# Side-chain swaps in a nanobody against a sensory transduction regulator

The target is the sensory transduction regulator from Anaerotignum, possibly a single domain of it: MTIRDSFLAFADKNHLPVKEKQENGTSIFSFQISGEKGKYGAYAMCLEDERMLTFFVDCNIRVEESQRKIINTYLMELNYQLKMGTFQLDPTTGDITVRACQYIFGNEAEQKFLVERVVLLCGLIADHYCHDIIKHLPE

The starting nanobody, numbered sequentially like the target: QVQLVESGGGLVQPGGSLRLSCAASRSLDDVLLVGWYRQAPGKERESVASHLLVADPKYADSVKGRFTISRDNAKNTVYLQMNSLKPEDTAVYYCTTKSGLGRPSSWGQGTQVTVSS

Modelled complex:
């Protein structure tokens, strides 16, 4: 079973509208995640040769250049509390994302479980901490 | 949907302790986020403590160091240990669980905590 097939099974199960594009043989899915505190753009990259799913959630937070050092310290504190996933700040744009990489292995049921857990947990991480991050930014 | 029943509330003196329990009607194995909220009369409901499965527990500033969230999956129960209670902790306390994105949280009926000064 391909990672692409496992992701499509997840999307179908959740009635999730996705857009797919192919880049150099890699399937990239984009979609929106709705949480309690916001809506987040998300991207799933199906790296079939590596047997890895790389997943990103856009927190919809852009940090001005002057605040990036301060917020990076706070993001490292949050990352220390996480058992999976990582907050990242794009050094060029100031955008904050949650990123995870997961090897996809096992039988079909196990592969679907791994895809589902990565997507759900990264979305929840973004939604769980978004207001805490905003509180660390100047008004 | 998971049914949640809170218990362990009551009247306590300032400086006292209470342990709230939240019994779930089904297994918590699929629950990714558990939390406790409180609502005082005339105020909005506020988050007190929460625990996302893959993170450390998170607490409101007003309760840090005094309250501890925990869960026992074998008993399908979430707990809130409340120490060094203050009159401003007086509220109805609600347990909540969340198993996915886009799905509403499950909520209990609440348990009253009164800290009498």
């Amino acid at each position: 079973m391909t990672i692409r097939d496992s992701f499509l099974a997840f999307a179908d199960k959740n009635h999730l509208p996705v857009k797919e594009k192919q880049e150099n043989g890699t399937s990239i899915f984009s979609f929106q995640i709705s949480g309690e505190k916001g809506k987040y753009g998300a991207y799933a990259m199906c790296l079939e040769d590596e047997r890895m799913l790389t997943f990103f959630v856009d927190c919809n937070i852009r940090v001005e250049e002057s605040q990036r050092k301060i917020i990076n310290t706070y993001l490292m504190e949050l990352n220390y509390q996480l058992k999976m996933g990582t907050f990242q700040l794009d050094p060029t744009t100031g955008d904050i994302t949650v990123r995870a990489c997961q090897y996809i292995f096992g039988n079909e049921a196990e592969q679907k479980f791994l895809v589902e857990r990565v997507v759900l947990l990264c979305g929840l991480i973004a939604d769980h901490y978004c207001h805490d991050i905003i509180k660390h930014l100047p008004e | 949907q998971v049914q949640l029943v809170e218990s362990g509330g009551g009247l306590v003196q300032p400086g006292g302790s209470l342990r709230l329990s939240c019994a779930a009607s089904r297994s918590l194995d699929d629950v990714l986020l558990v939390g406790w909220y409180r609502q005082a009369p005339g105020k909005e409901r506020e988050s007190v403590a929460s625990h996302l499965l893959v993170a450390d527990p998170k607490y409101a500033d007003s309760v840090k160091g005094r309250f501890t969230i925990s869960r026992d999956n074998a008993k399908n129960t979430v707990y809130l240990q409340m120490n060094s209670l203050k009159p401003e902790d007086t509220a109805v306390y609600y347990c909540t669980t969340k198993s996915g994105l886009g799905r509403p949280s499950s909520w209990g009926q609440g348990t009253q905590v009164t800290v009498s000064s």

All structures and all shifts in binding described here are computed predictions, with no measurement to confirm them.

1. The binder's Leu52, in CDR2, rests against Leu124, Ile125 and His128 on a target helix. What happens with phenylalanine in place of Leu52? Predicted affinity is far lower than for the starting design, which stays the current lead. No reliable bound structure emerges, so the cause can only be inferred: a rigid ring may be too bulky for the space leucine fills.

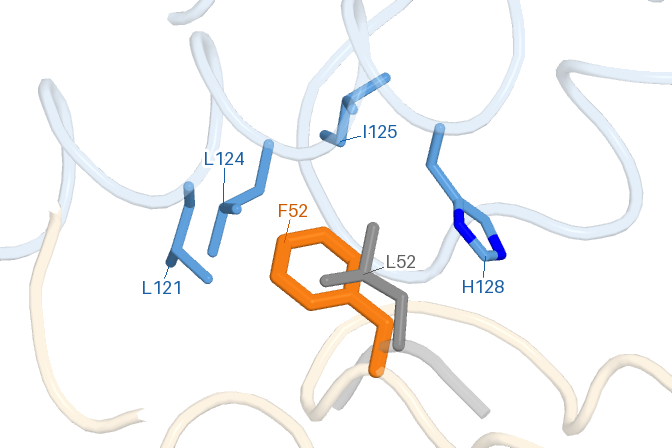
Phenylalanine in place of Leu52 near target Leu121, Leu124, Ile125 and His128, with the old side chain gray, the new one orange and target residues blue. In every panel, a dashed line is a polar contact in that particular model; some don't hold up in repeat predictions, and the text doesn't count them.

2. Lys58, also in CDR2, forms a salt bridge with the target's Asp132, hydrogen-bonds to the backbone of His128 and leans on His128 and Tyr129, although the like-charged Lys37 is nearby. How does threonine in place of Lys58 fare? This design is much less likely to bind, by the model, and cannot be placed on the target with confidence. Threonine is short and neutral, so it probably loses both lysine's reach and its charge pairing.

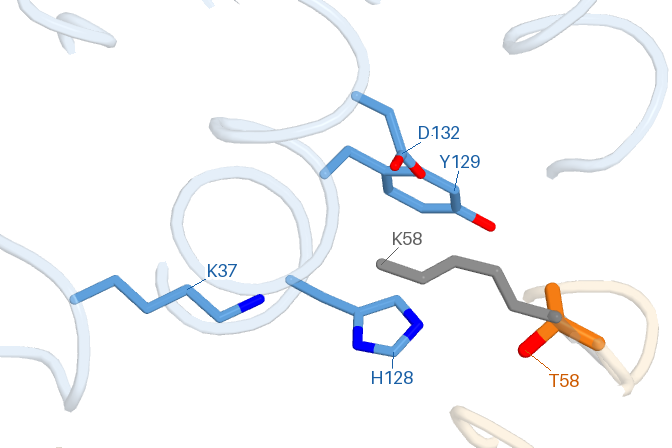
Threonine in place of Lys58, with target Lys37, His128, Tyr129 and Asp132.

3. In CDR3, Leu101 touches Ile33 on a target strand and Leu120, Gly123 and Leu124 on the helix. What does tryptophan in place of Leu101 do? Predicted affinity increases, and this design becomes the current lead. Tryptophan keeps those contacts, reaches the target's Leu16 and Phe31, and hydrogen-bonds to the backbone of Val119. Elsewhere, binder Asp29 and Arg103 gain hydrogen bonds to target Arg117 and Asn14, respectively. The indole seems to fill a hydrophobic pocket that leucine only partly occupies.

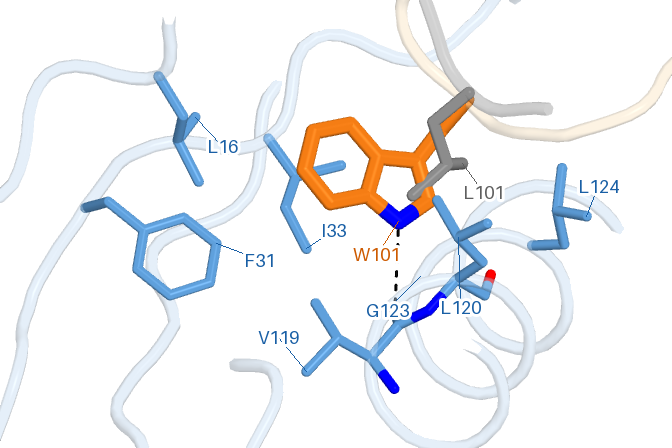
Tryptophan in place of Leu101, among target Leu16, Phe31, Ile33, Val119, Leu120, Gly123 and Leu124.

4. Leu53, in CDR2, only grazes the target's Lys83 and Arg117. Does valine in place of Leu53 matter? Predicted affinity is higher, so Val53 joins Trp101 in the current lead. Valine makes just glancing contact with the target's Lys83 and Leu121, which does not explain the gain. A smaller, branched side chain might help the loop settle.

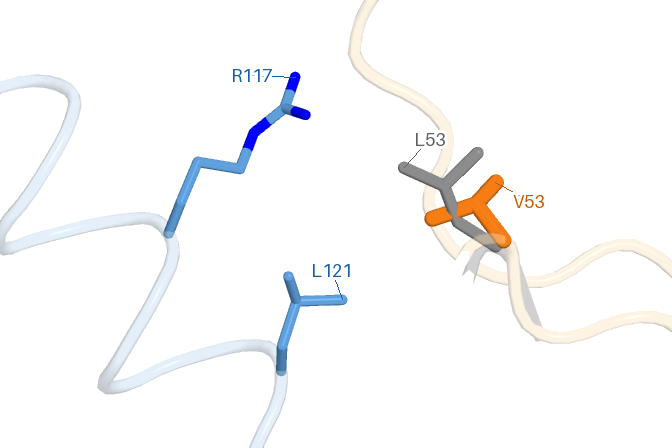
Valine in place of Leu53, with target Arg117 and Leu121.

5. In the current lead, Lys58 still pairs with the target's Asp132 and both touches and hydrogen-bonds to His128. What follows from proline in place of Lys58? Predicted affinity decreases sharply, and lysine stays. Proline only rests against His128, without the salt bridge or hydrogen bond. Farther off, Trp101 trades its contacts with target Phe31 and the Val119 backbone for bonds to the backbones of Glu36 and Leu120. Losing the charge probably costs binding, and proline's constrained backbone may also shift how the nanobody sits.

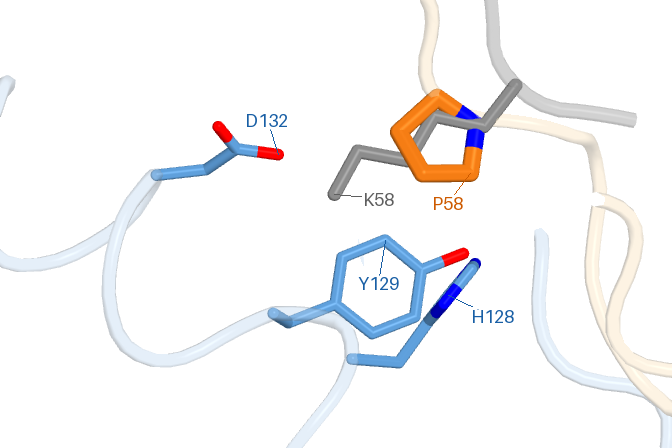
Proline in place of Lys58, with target His128, Tyr129 and Asp132.

6. Ser99, in CDR3, just brushes the target's Leu120. What is the effect of glycine in place of Ser99? The swap is expected to hurt and is not kept. Glycine brushes Leu120 too, while binder Asp29 loses its backbone hydrogen bond to target Arg117. The local contacts offer no explanation, though glycine may loosen the loop that carries Trp101.

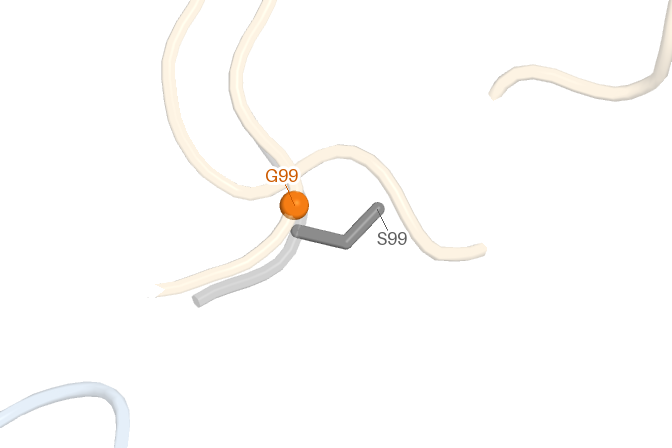
Glycine in place of Ser99, with no target residue close enough to draw.

7. Gly102, in CDR3, has no consistent contact with the target in the current lead. How does asparagine in place of Gly102 compare? The design is more likely to bind, by the model, and takes over as the current lead, carrying Val53, Trp101 and Asn102. The new amide hydrogen-bonds to Asn14 on a target helix, while binder Arg103 gives up its bond to that residue. Lys58 also regains contact with target Tyr129. A short polar side chain beside the buried tryptophan may be the better partner for Asn14, and replacing glycine may steady the loop.

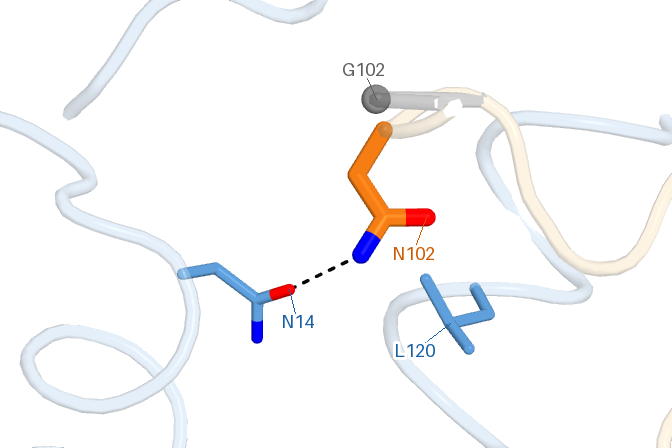
Asparagine in place of Gly102, with target Asn14 and Leu120.

8. Trp101 now contacts the target's Phe10, Leu16, Phe31, Ile33, Val119, Leu120, Gly123 and Leu124, and bonds to the Val119 backbone. With Val53 and Asn102 present, what does leucine in place of Trp101 do? Predicted affinity is much lower, so tryptophan remains. Leucine misses Phe10, Leu16 and Phe31, and its side chain cannot donate a hydrogen bond. Asn102 also leaves target Asn14 for the backbones of Gln32 and Ser34. The large ring appears both to fill the pocket and to position its neighbor.

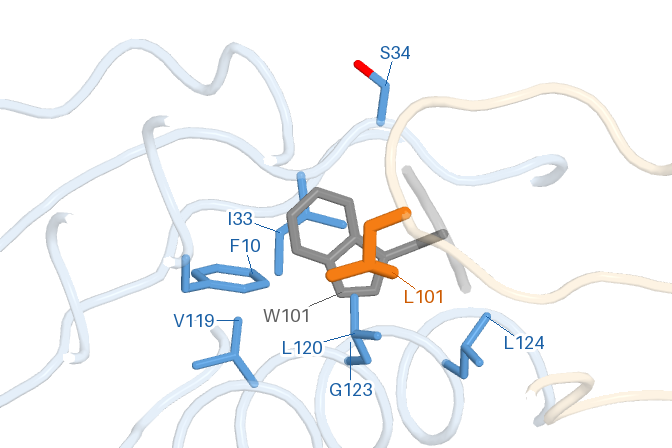
Leucine in place of Trp101, with target Phe10, Ile33, Ser34, Val119, Leu120, Gly123 and Leu124.

9. Val54, in CDR2, makes a backbone-to-backbone hydrogen bond with the target's Lys83 and nestles against Met84, Leu121 and Ile125. What comes of tryptophan in place of Val54? Predicted affinity decreases, and the current lead stands. The backbone bond survives, but the ring lies against Lys83 and Met84 and loses Leu121 and Ile125. Binder Asp30 also loses a salt bridge with target Arg117. The hollow between the target's loop and helix probably suits a compact side chain.

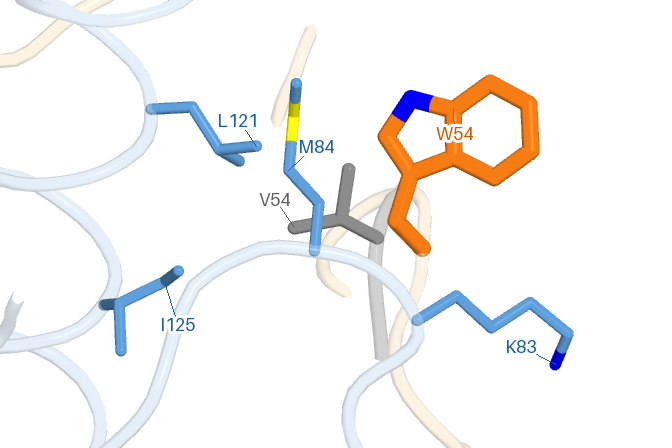
Tryptophan in place of Val54, with target Lys83, Met84, Leu121 and Ile125.

10. Asp56, in CDR2, lies against the target's Gln81, and their backbones share a hydrogen bond. What changes with asparagine in place of Asp56? Predicted affinity is about the same, and the swap is not adopted. Asparagine keeps both contacts and adds another hydrogen bond to Gln81. The negative charge seems dispensable, and the extra bond may merely replace one to water.

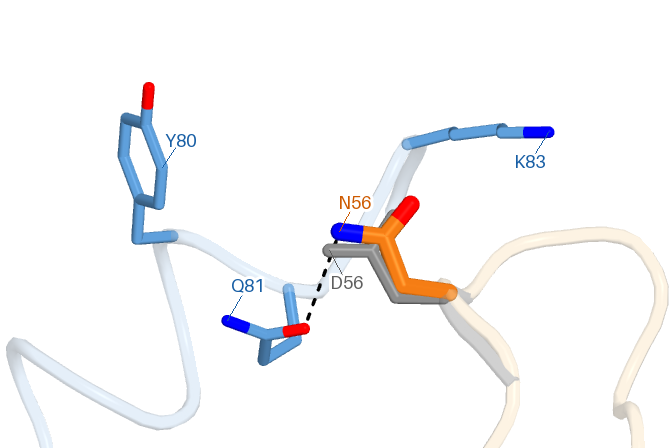
Asparagine in place of Asp56, with target Tyr80, Gln81 and Lys83.

11. How does threonine in place of Asp56 fare at this same contact with the target's Gln81? The design is about as likely to bind, by the model, as the current lead, which is retained. Threonine preserves the packing and the backbone bond, suggesting that side-chain shape matters little here. The salt bridge from binder Asp30 to target Arg117 disappears at no evident cost.

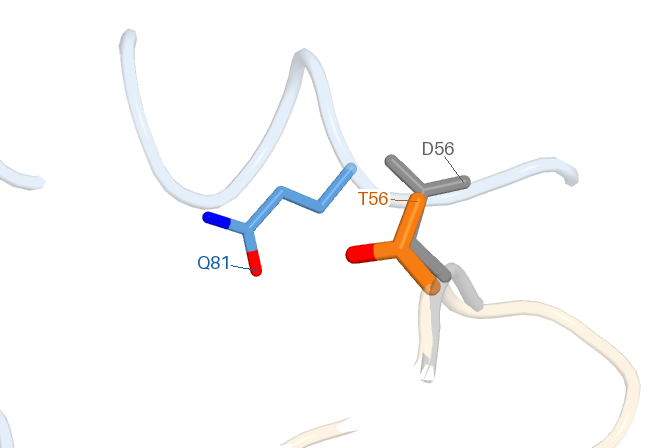
Threonine in place of Asp56, beside target Gln81.

12. Ala55, in CDR2, sits at the fringe of the target's Gln81, Leu82 and Tyr129. What does threonine in place of Ala55 bring? Predicted affinity is essentially unchanged, so alanine stays. Threonine touches Tyr129 and hydrogen-bonds to it, while binder Asp56 loses its backbone bond with target Gln81. These changes may offset each other, or both may be minor.

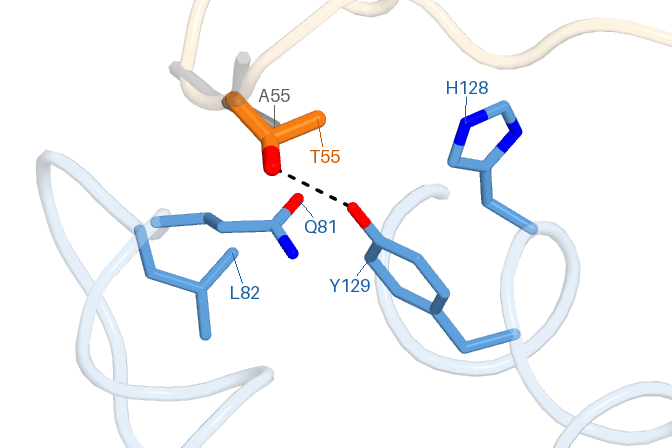
Threonine in place of Ala55, with target Gln81, Leu82, His128 and Tyr129.

13. Asp56 still holds the target's Gln81 through packing and a backbone bond. What about serine in place of Asp56? The swap is expected neither to help nor to hurt, and is set aside. Serine keeps both contacts and adds a hydrogen bond to Gln81, while the binder's Asp30 again loses its salt bridge. With aspartate, asparagine, threonine and serine all comparable, the position probably works mostly through its backbone.

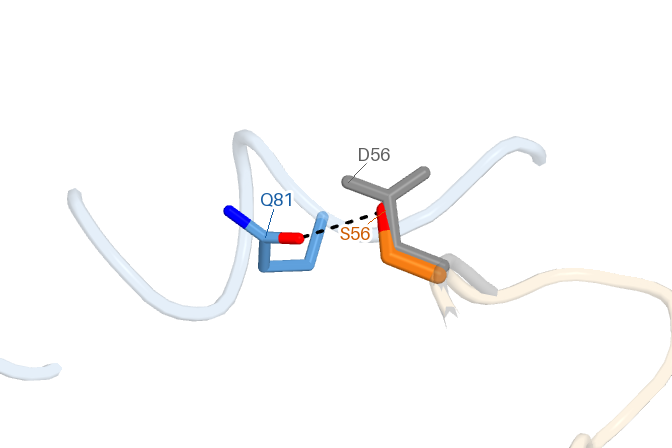
Serine in place of Asp56, beside target Gln81.

14. Lys58 lies along the target's His128 and Tyr129, with its amine bonding to Asp132 and the His128 backbone. What happens with leucine in place of Lys58? Predicted affinity is lower, and lysine is kept. Leucine still covers His128 and Tyr129 but makes neither polar bond. That packing may explain why the predicted loss is milder than with threonine or proline. All three lack the charged tip, whose bonds seem to outweigh any repulsion from target Lys37.

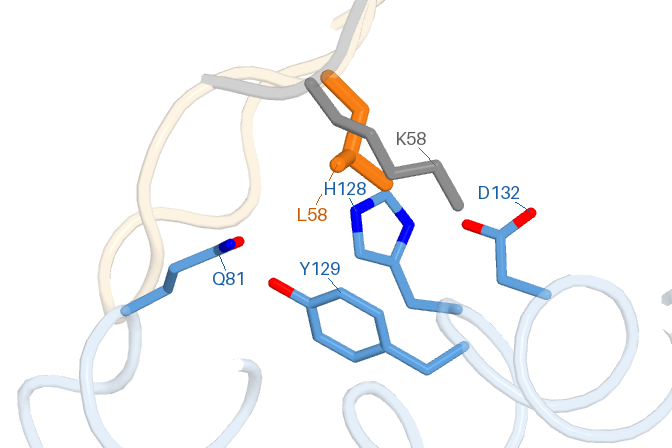
Leucine in place of Lys58, with target Gln81, His128, Tyr129 and Asp132.

15. Asp29, in CDR1, makes a backbone hydrogen bond to the target's Arg117. How does serine in place of Asp29 compare? Predicted affinity holds level, and the current lead is unchanged. Serine drops the bond and only skims Arg117. This bond therefore seems to be worth little, which makes its loss an unlikely explanation for the result with Gly99.

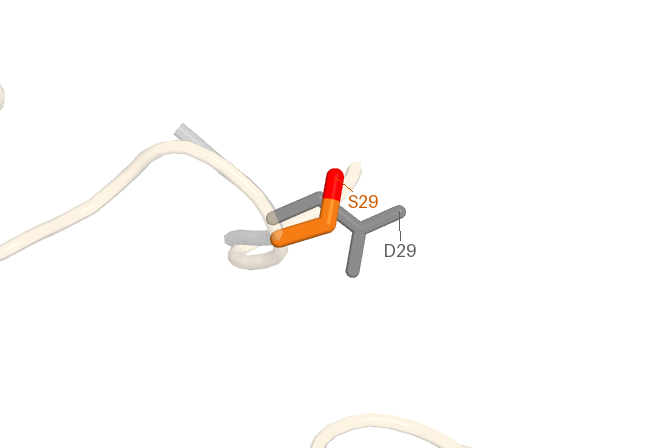
Serine in place of Asp29, with no target residue close enough to draw.

16. Leu52 continues to rest on the target's Leu124, Ile125 and His128. What is the result of tryptophan in place of Leu52? The design is far less likely to bind, by the model, and leucine stays. As with phenylalanine, no dependable bound structure is found. Both results suggest that there is too little room for an aromatic ring against this stretch of helix.

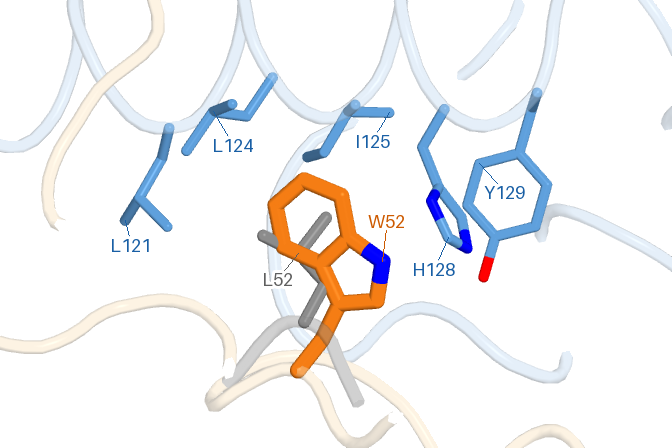
Tryptophan in place of Leu52, with target Leu121, Leu124, Ile125, His128 and Tyr129.

17. Ala55 has only light contact with the target's Gln81, Leu82 and Tyr129. What does serine in place of Ala55 do? Predicted affinity is much the same, and the swap is not carried forward. Like threonine, serine hydrogen-bonds to Tyr129. A bond at this edge probably repays little more than the cost of displacing water.

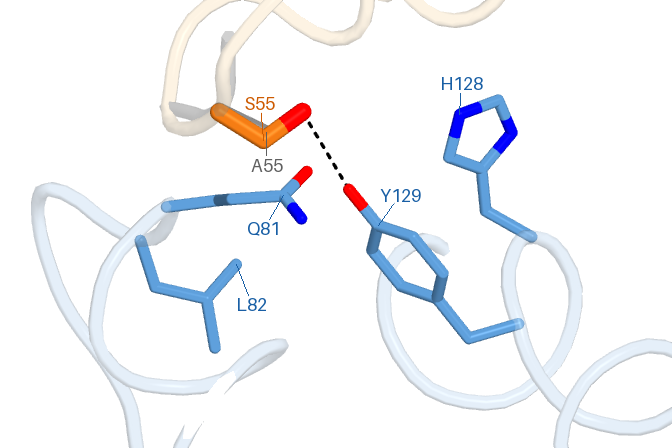
Serine in place of Ala55, with target Gln81, Leu82, His128 and Tyr129.

The best design overall is the seventh, which carries Val53, Trp101 and Asn102. Its predicted affinity is far higher than that of the starting design, and its interface is modelled with confidence.

Its sequence is: QVQLVESGGGLVQPGGSLRLSCAASRSLDDVLLVGWYRQAPGKERESVASHLVVADPKYADSVKGRFTISRDNAKNTVYLQMNSLKPEDTAVYYCTTKSGWNRPSSWGQGTQVTVSS

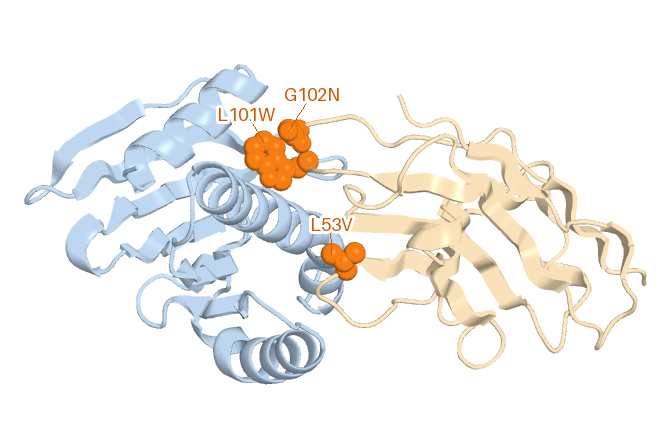
The whole final complex, with the target pale blue, the binder pale orange and the side chains that differ from the start as orange spheres.

The predictions favor a binder that covers the hydrophobic face of the target helix running from Arg117 to Asp132. At binder position 101 they favor tryptophan, which fills the pocket bounded by the target's Phe10, Leu16, Phe31, Ile33 and that helix, and bonds to the Val119 backbone. Beside it, asparagine at 102 supplies a polar partner for target Asn14.

In CDR2, the predictions favor modest aliphatic side chains: leucine at 52, and valine at 53 and 54. Position 58 does best with lysine, long enough to lie along the target's His128 and Tyr129 and charged to pair with Asp132. Binder Leu32 on the helix and Lys98 paired with target Glu36 also contribute contacts, though neither is tested by a swap.

Positions 29, 55 and 56 accept the small polar residues tried, and the extra hydrogen bonds at 55 and 56 bring no predicted gain. The changes to avoid, by the model, are aromatic rings at 52, tryptophan at 54, an uncharged residue at 58, glycine at 99 and a return to leucine at 101.